The target is the lipopolysaccharide export system protein LptA from Aquabacterium.

Target sequence: MVWLAGALLVHSVALADKSDRAQPVVFAADAARVDEAKRVNILTGNVELTKGTMLIRAERVEVRQNPDGTQTATATGGRGGRSYFKQKREGMDEVIEGEAEKIVYEGRDDTVNFTTRAEMRRLTAGAKTDEVNGQAIRYDNKSAVYQVMGAPSDGGKPAGRVKGVITPRASEPAAATTGTGAGR

Starting minibinder: SEIDVDFDALDLMTLAIRAIAAARSPDGEPPDDSVGGSLSFTLSPGPHTAEELARQIAAQLPDASPEQRQRVVDRFVRLAERRRERREREARQ

A model of the two together, with the target as the first chain:
């Protein structure tokens, strides 16, 4: 089985430190500024910020040092007026991603808050298993539980209570080949 | 003689932004807290000397002259030293 042998060549296992602290910090923006008095770094314009498994894309990201030494990252704007967030859960093949007009990562309690036109998806082994939307979504990384407020159709509980919900497989309906033939 | 540093991600970003801003405006003196133009950085974690980190940052500046790169290195090291001294002073109080 090639996979077992091939997996040993992925040096990420040999270099794996489970914390985002050990991962490269990558940031890109059209402009950056430091406000030392407020202890804030401000990135503007086509912002991409990556630390470990966390990725943020936005028009503007503010990164603030909290008094307890943790950080808060606030993202606003972007494609369609919404910022984008993605993060993989440690030790699992699970990815959380979402969009909202404002996204706040709070390092103190390891939570992510999506506010205004908020959408969030959970993917397990590459397949979308949960999808929720609402006015606000709070995701707790420690417990993998989320809360939805102002959800349009179901009062804040639709996908949070249905952990095994399988969204349609989508772009591959009946044809063993592409169900997306041109003109369909 | 080398200074070992163990920066978290925010500290690395702060120092990189300030070092680049200062190196791009050596005499005229605009605010040394901002940088215009596209920028992209990858900073490896782990213990490094401040000089090693500074050279990583400087190497990622595609349009910088050798003189600008050296100014980034020099200013990053100086900023890192000042940050270390400030932390030591605060730790004694």
């Amino acid at each position: 089985m090639v996979w077992l042998a091939g997996a040993l060549l992925v040096h990420s296992v040999a270099l794996a430190d489970k914390s985002d602290r050990a991962q490269p910090v990558v940031f890109a923006a059209d402009a950056a500024r430091v406000d030392e008095a407020k202890r804030v770094n401000i990135l503007t314009g086509n912002v991409e910020l990556t630390k470990g498994t966390m990725l943020i894309r936005a028009e503007r990201v503010e990164v603030r040092q909290n008094p307890d030494g943790t950080q808060t990252a606030t993202a606003t704007g972007g494609r369609g007026g919404r910022s984008y967030f993605k993060q993989k859960r440690e030790g699992m093949d699970e990815v959380i991603e979402g969009e909202a007009e404002k996204i706040v990562y709070e390092g103190r309690d390891d939570t992510v808050n999506f506010t205004t036109r908020a959408e969030m998806r959970r993917l397990t082994a590459g397949a979308k298993t949960d999808e929720v939307n609402g006015q606000a979504i709070r995701y707790d990384n420690k417990s993998a539980v989320y809360q939805v407020m102002g959800a349009p159709s179901d009062g804040g509980k639709p996908a949070g209570r249905v952990k095994g919900v399988i969204t349609p497989r989508a772009s591959e309906p009946a044809a063993a080949t592409t169900g997306t033939g041109a003109g369909r | 003689s080398e200074i070992d540093v163990d920066f978290d991600a925010l500290d690395l970003m702060t120092l990189a932004i300030r070092a680049i801003a200062a190196a791009r405006s050596p005499d005229g003196e605009p605010p040394d807290d901002s940088v215009g133009g596209s920028l992209s950085f990858t900073l490896s974690p782990g213990p490094h000397t401040a000089e090693e980190l500074a050279r990583q940052i400087a190497a990622q500046l595609p349009d910088a002259s050798p003189e600008q790169r050296q100014r980034v290195v020099d200013r990053f090291v100086r900023l890192a030293e000042r940050r270390r001294e400030r932390r030591e002073r605060e730790a004694r109080q």

Every structure and effect here is computed rather than measured, with outcomes drawn from comparing predicted interfaces.

How does the substitution A9E, in the binder's first helix, alter the interaction with the target? It leaves the predicted interaction about the same. The alanine rests against target V25 and K51, while the glutamate keeps the V25 contact and forms a salt bridge with K51. The new charge pair may only repay the cost of displacing water. The starting design remains the template, the design on which the next step builds.

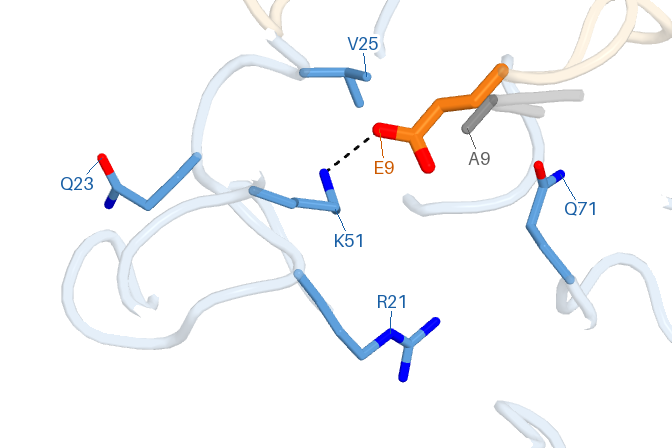
A9E is shown with the old side chain in gray, the new one in orange and target residues, including V25 and K51, in blue. Each close-up shows one of several predicted models, with close polar atoms joined by dashes; the discussion ignores those that don't recur across predictions.

Does R18Y, further along that helix, favour binding or disfavour it? Neither, the prediction suggests. Both side chains touch target V34, and tyrosine replaces the salt bridge to target E36 with a hydrogen bond and close contact, apparently an even trade. The template keeps R18.

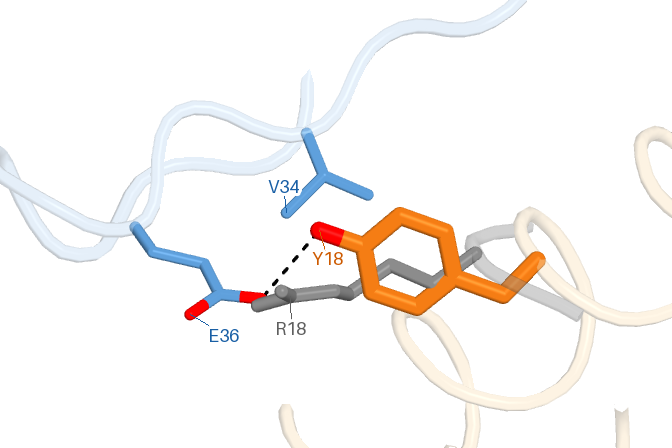
R18Y is shown beside target V34 and E36.

Following R18P, how does the binder compare with the template? It is predicted to bind worse. The variant cannot be placed reliably on the target, so its contacts are unknown. Since tyrosine is tolerated here without a salt bridge, the likelier problem is that proline, lacking a backbone NH, disrupts the helix.

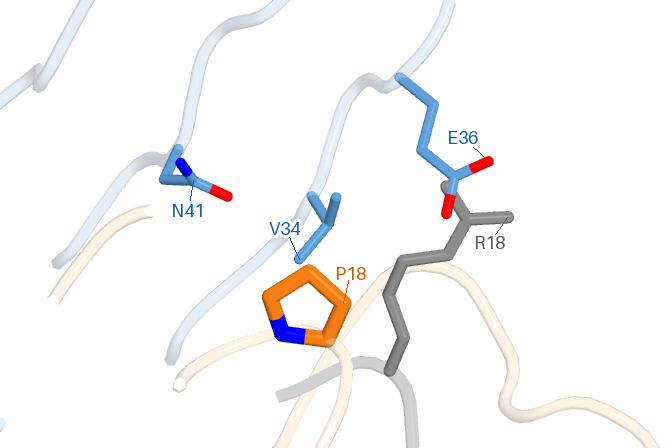
R18P is shown with target V34, E36 and N41.

In which direction do V35P, L39M and T42W together push binding? Downward, by prediction, and no dependable complex emerges. In the template, these strand residues run along the target's sheet: binder V35 and L39 form backbone hydrogen bonds with target A32 and A29, and binder T42 touches target V26. Proline could spoil such pairing, but this step does not separate the three substitutions, and all are dropped.

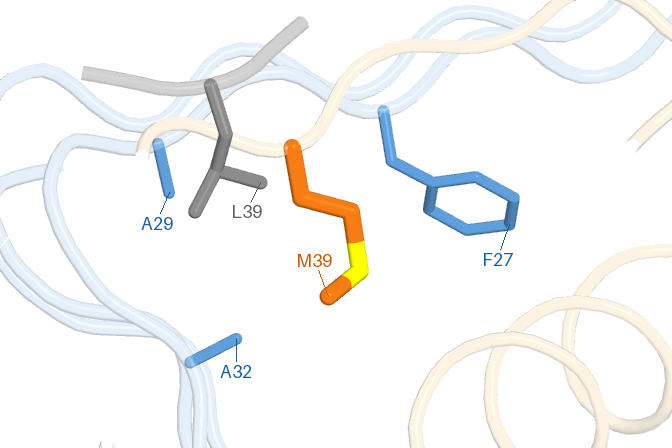
L39M is shown near target F27, A29 and A32.

Can you tell whether L10Y, in the first helix, improves or worsens binding? It improves predicted binding. Leucine reaches only target V63 and Q71. Tyrosine keeps both, adds target R39, V40, N41 and Q65, and makes a backbone hydrogen bond to N41. Binder D8 also gains a hydrogen bond to target Q65, and binder R86 a salt bridge with target E36. A large ring with a polar tip seems to suit this broad, partly polar patch, and L10Y joins the template.

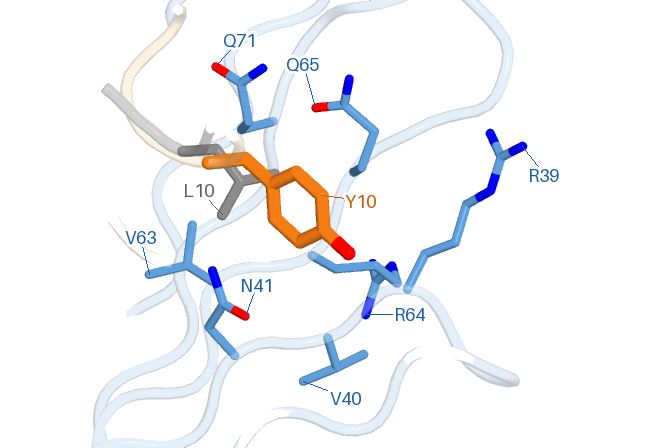
L10Y is shown among target R39, V40, N41, V63, Q65 and Q71.

How does T42M, on the binder's second strand, alter the interaction? The modelled interaction is essentially unaltered. Methionine lies against target V26 just as threonine does, so its extra length finds no new partner. Binder L39 picks up a contact with target A32 to no evident benefit, and T42 stays.

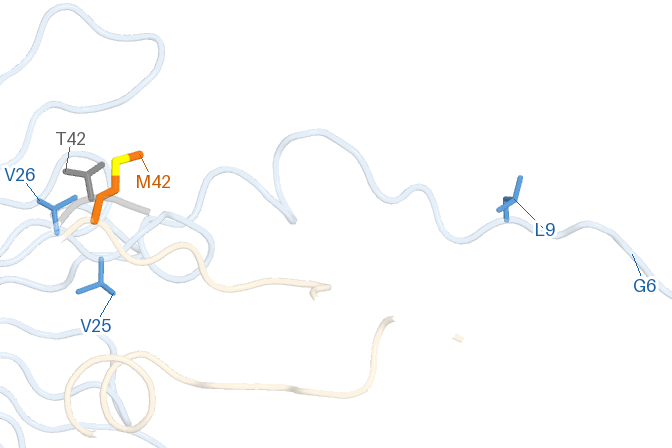
T42M is shown with target V25 and V26.

Does F41L, on the same strand, favour binding or disfavour it? It strongly favours predicted binding. Either residue pairs its backbone with target F27 and lies against that residue, so the direct contacts do not explain the gain. Elsewhere, binder L43 now meets target F27, and binder I17 meets target R33. Perhaps the smaller leucine lets the neighbouring side chains settle more closely. F41L is carried forward.

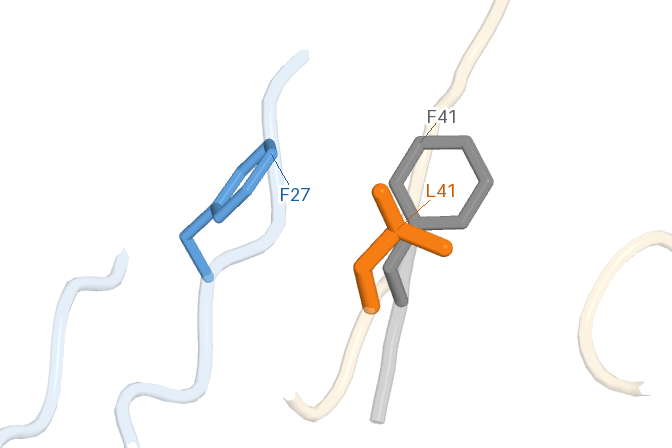
F41L is shown against target F27.

Following D8H, in the loop before the first helix, how does the binder compare with the template? It is expected to bind comparably. Aspartate hydrogen-bonds to target Q65 and Q71, whereas histidine only grazes target G69 and Q71. A new salt bridge between binder D6 and target R21 may offset the loss. The template retains D8.

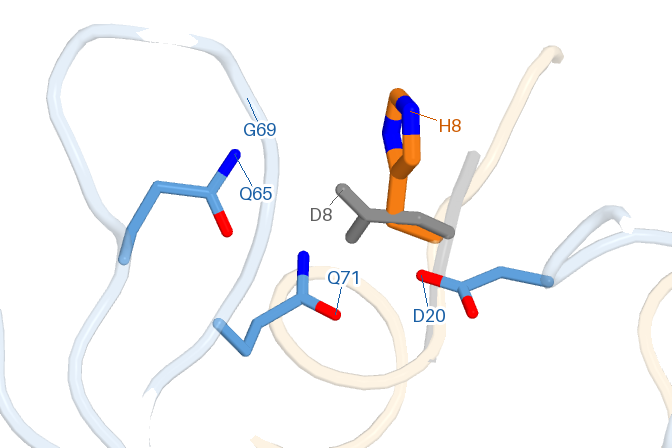
D8H is shown near target Q65, G69 and Q71.

In which direction does I17L, in the first helix, push binding? Nowhere much, as modelled. Isoleucine covers target A32, R33 and V34, while leucine keeps A32 and V34 and exchanges R33 for F27 and N41. Binder Y10 loses its backbone hydrogen bond to target N41, and binder S34 its contact with target R33. The gains and losses appear to cancel, so I17 stays.

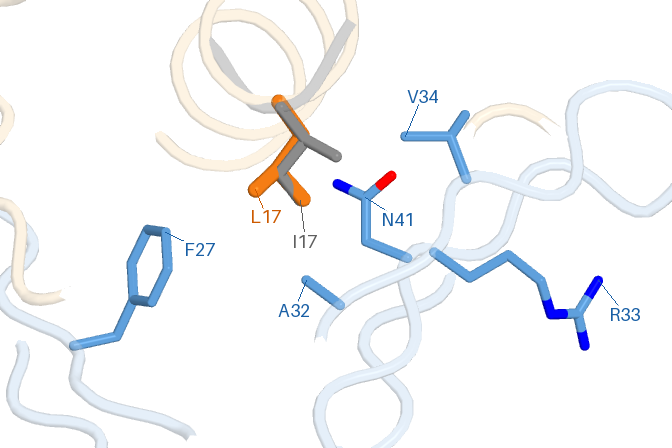
I17L is shown with target F27, A32, R33, V34 and N41.

Can you tell whether combining A9E, Y10F and L41F improves or worsens binding? It greatly worsens predicted binding. Binder E9 forms its salt bridge with target K51, and F10 covers much the same patch as tyrosine but loses the hydrogen bond to the backbone of target R39. Binder F41 still meets target F27. Undoing F41L is the leading suspect, given its large effect alone, though the missing hydroxyl may also matter. None of the three is kept.

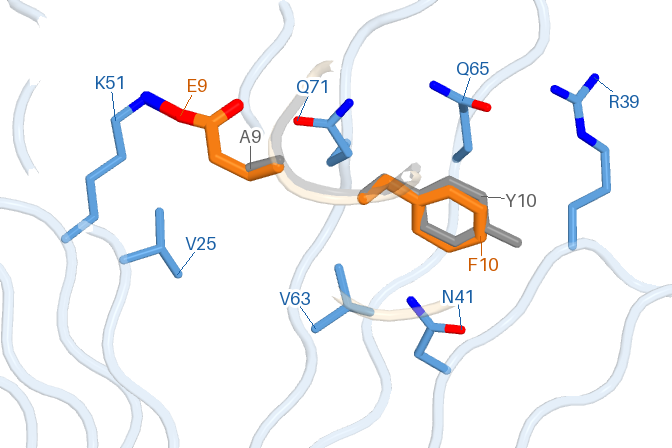
Y10F and A9E are shown with target V25, R39, N41, K51 and V63.

How do D8V, Y10R and L39K together alter the interaction? The predicted interaction is sharply diminished, with no trustworthy bound arrangement. Valine cannot make the side-chain hydrogen bonds of binder D8, arginine would bring positive charge near target R39, and lysine would put a charge where leucine touches target F27. Any of these could contribute, and the template is unchanged.

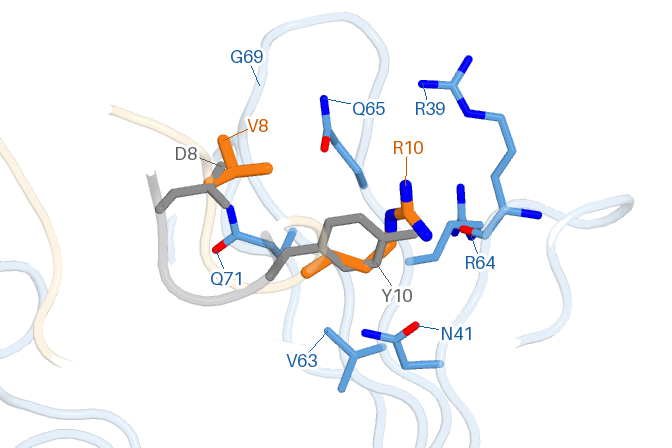
Y10R and D8V are shown near target R39, N41, V63, Q65 and Q71.

Does I17H favour binding or disfavour it? It heavily disfavours predicted binding, leaving the binder's placement uncertain. Isoleucine and leucine both fit against the nonpolar target residues A32 and V34. A flat, polar imidazole probably fits poorly there and would be buried without suitable hydrogen-bond partners. I17 remains.

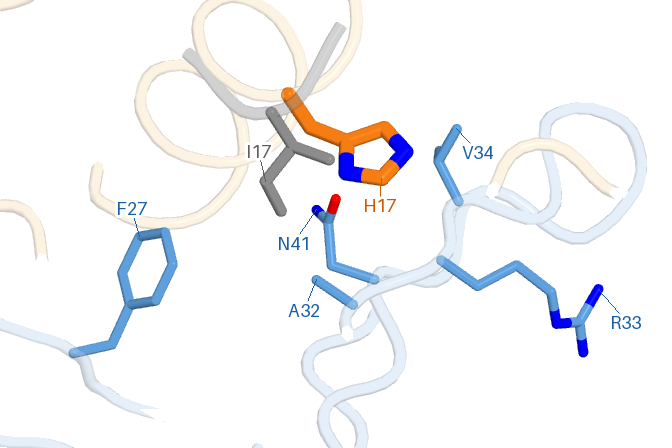
I17H is shown beside target F27, A32, V34 and N41.

Following A9E, D33E and L53Q, how does the binder compare with the template? Its predicted binding is comparable. Binder E9 again pairs with target K51. In the loop, binder D33 makes a backbone hydrogen bond with target V34 but sits near the like charge of target E36, and E33 gives up both the bond and the repulsion. Position 53, in the binder's second helix, has no lasting contact with the target in either form. These effects may balance, and the set is not adopted.

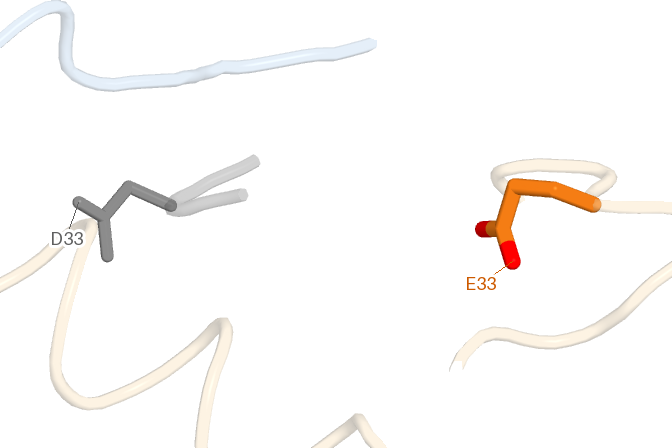
D33E is shown with the old binder laid onto the new pose and no target residue close enough to draw.

In which direction do Y10I, I17N and V35P push binding? Steeply downward in the prediction, which yields no reliable complex. Isoleucine lacks the reach and hydroxyl of binder Y10, asparagine puts a polar group by target A32 and V34, and proline threatens the backbone pairing with target A32. Each is a plausible cause, though none is isolated, and all are discarded.

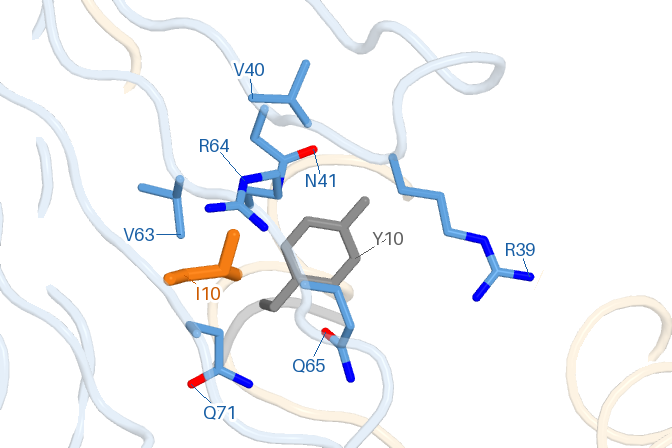
Y10I is shown near target R39, N41, V63 and Q65, with the variant laid onto the earlier design's pose.

Can you tell whether L39V, P45Q and G46I improve or worsen binding? They worsen modelled binding. Binder V39 preserves the backbone bond to target A29 and the contact with target F27. In the loop after the strand, Q45 trades proline's contact with target Q23 for a faint brush with R21 and A22, while binder I46 gains a backbone hydrogen bond to target R21. Binder R86 also comes near the like charge of target R39. That repulsion or a reshaped loop might be responsible, but the contacts do not settle it. The template stands.

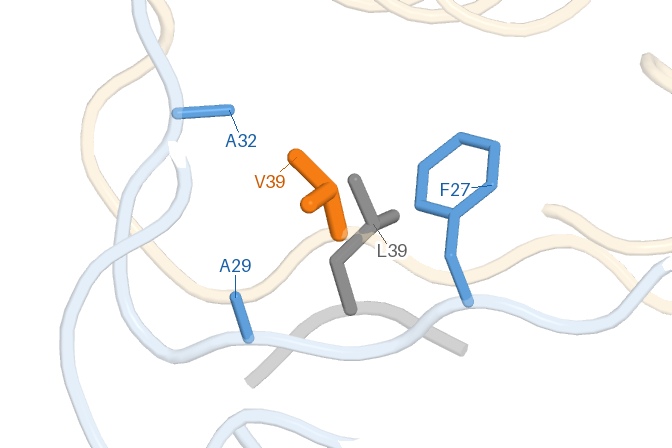
L39V is shown with target F27, A29 and A32.

How does S34I, in the binder's first strand, alter the interaction? It makes little difference to the computed interaction. Serine lies against target R33, whereas isoleucine instead makes a backbone hydrogen bond with target A32. One contact seems to stand in for the other, and S34 is retained.

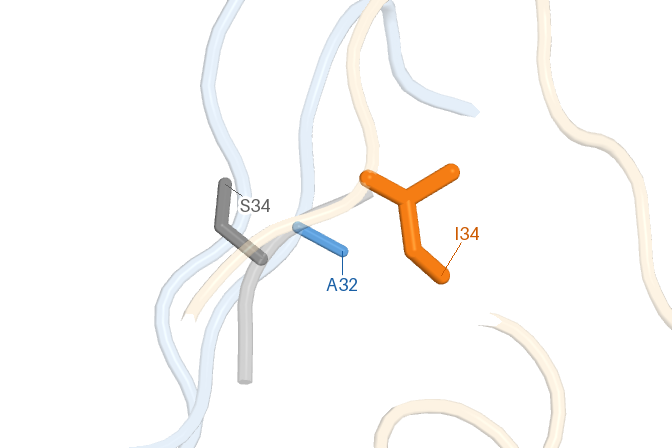
S34I is shown beside target A32, with the old binder laid onto the new pose.

Does L41A favour binding or disfavour it? It disfavours predicted binding by a wide margin. Alanine keeps both the backbone bond and the contact with target F27, and binder L39 even gains contacts with target A29, A31 and A32, so the list of partners does not explain the loss. With leucine far ahead of both phenylalanine and alanine, size is the likely issue: one may crowd the site and the other underfill it. L41 stays.

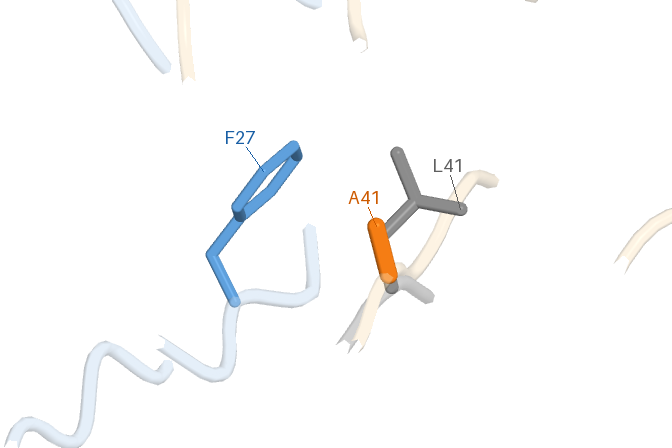
L41A is shown against target F27.

Following A9E, H48Q and R83K, how does the binder compare with the template? It is predicted to bind better. Binder E9 keeps alanine's contact with target V25 and adds the salt bridge to K51, while binder M13 loses touch with target L43. Binder positions 48, in a loop, and 83, in the third helix, make no persistent target contact before or after. The same salt bridge appears in earlier steps without an overall gain, so it cannot take the credit alone, and the other substitutions might act through the binder's own fold. All three are kept.

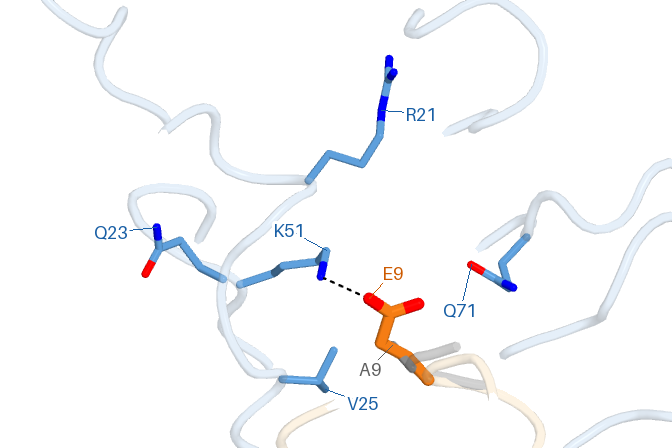
A9E is shown with target R21, Q23, V25, K51 and Q71.

The best design overall carries A9E, L10Y, F41L, H48Q and R83K. Its interface is modelled with confidence, and it is predicted to bind far better than the start.

Final sequence: SEIDVDFDEYDLMTLAIRAIAAARSPDGEPPDDSVGGSLSLTLSPGPQTAEELARQIAAQLPDASPEQRQRVVDRFVRLAERKRERREREARQ

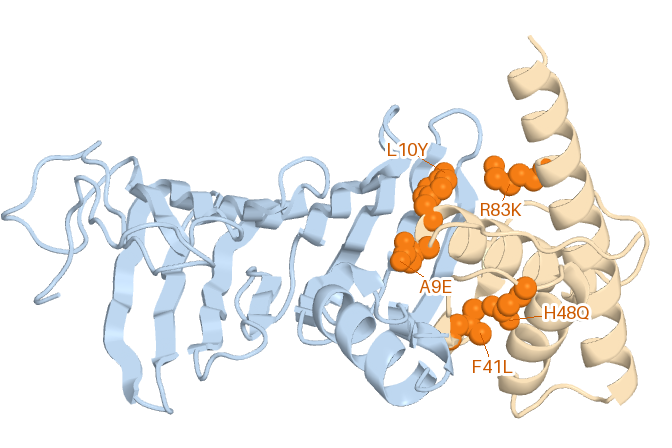
The whole final complex is shown with the target in pale blue, the binder in pale orange and the side chains that differ from the start as orange spheres.

For this target, the predictions favour a binder that extends the target's sheet and lays a helix alongside it. Backbone hydrogen bonds from binder positions 33 to 43 run along target V34, A32, D30, A29, F27 and V25. The clearest side-chain preferences are a medium-sized leucine at binder position 41 against target F27, a tyrosine at position 10 spanning the patch around target R39, N41, V63 and Q65, and an aliphatic isoleucine or leucine at position 17 over target A32 and V34.

Glutamate at binder position 9 complements target K51, although its separate benefit is unproven, and binder positions 8, 18, 34 and 42 each tolerate a quite different side chain. The predictions argue against proline within the contact helix, histidine at position 17, and either phenylalanine or alanine at position 41. Proline in the pairing strand and positive charges at binder positions 10 and 39 also look risky, though they appear only in combination with other substitutions.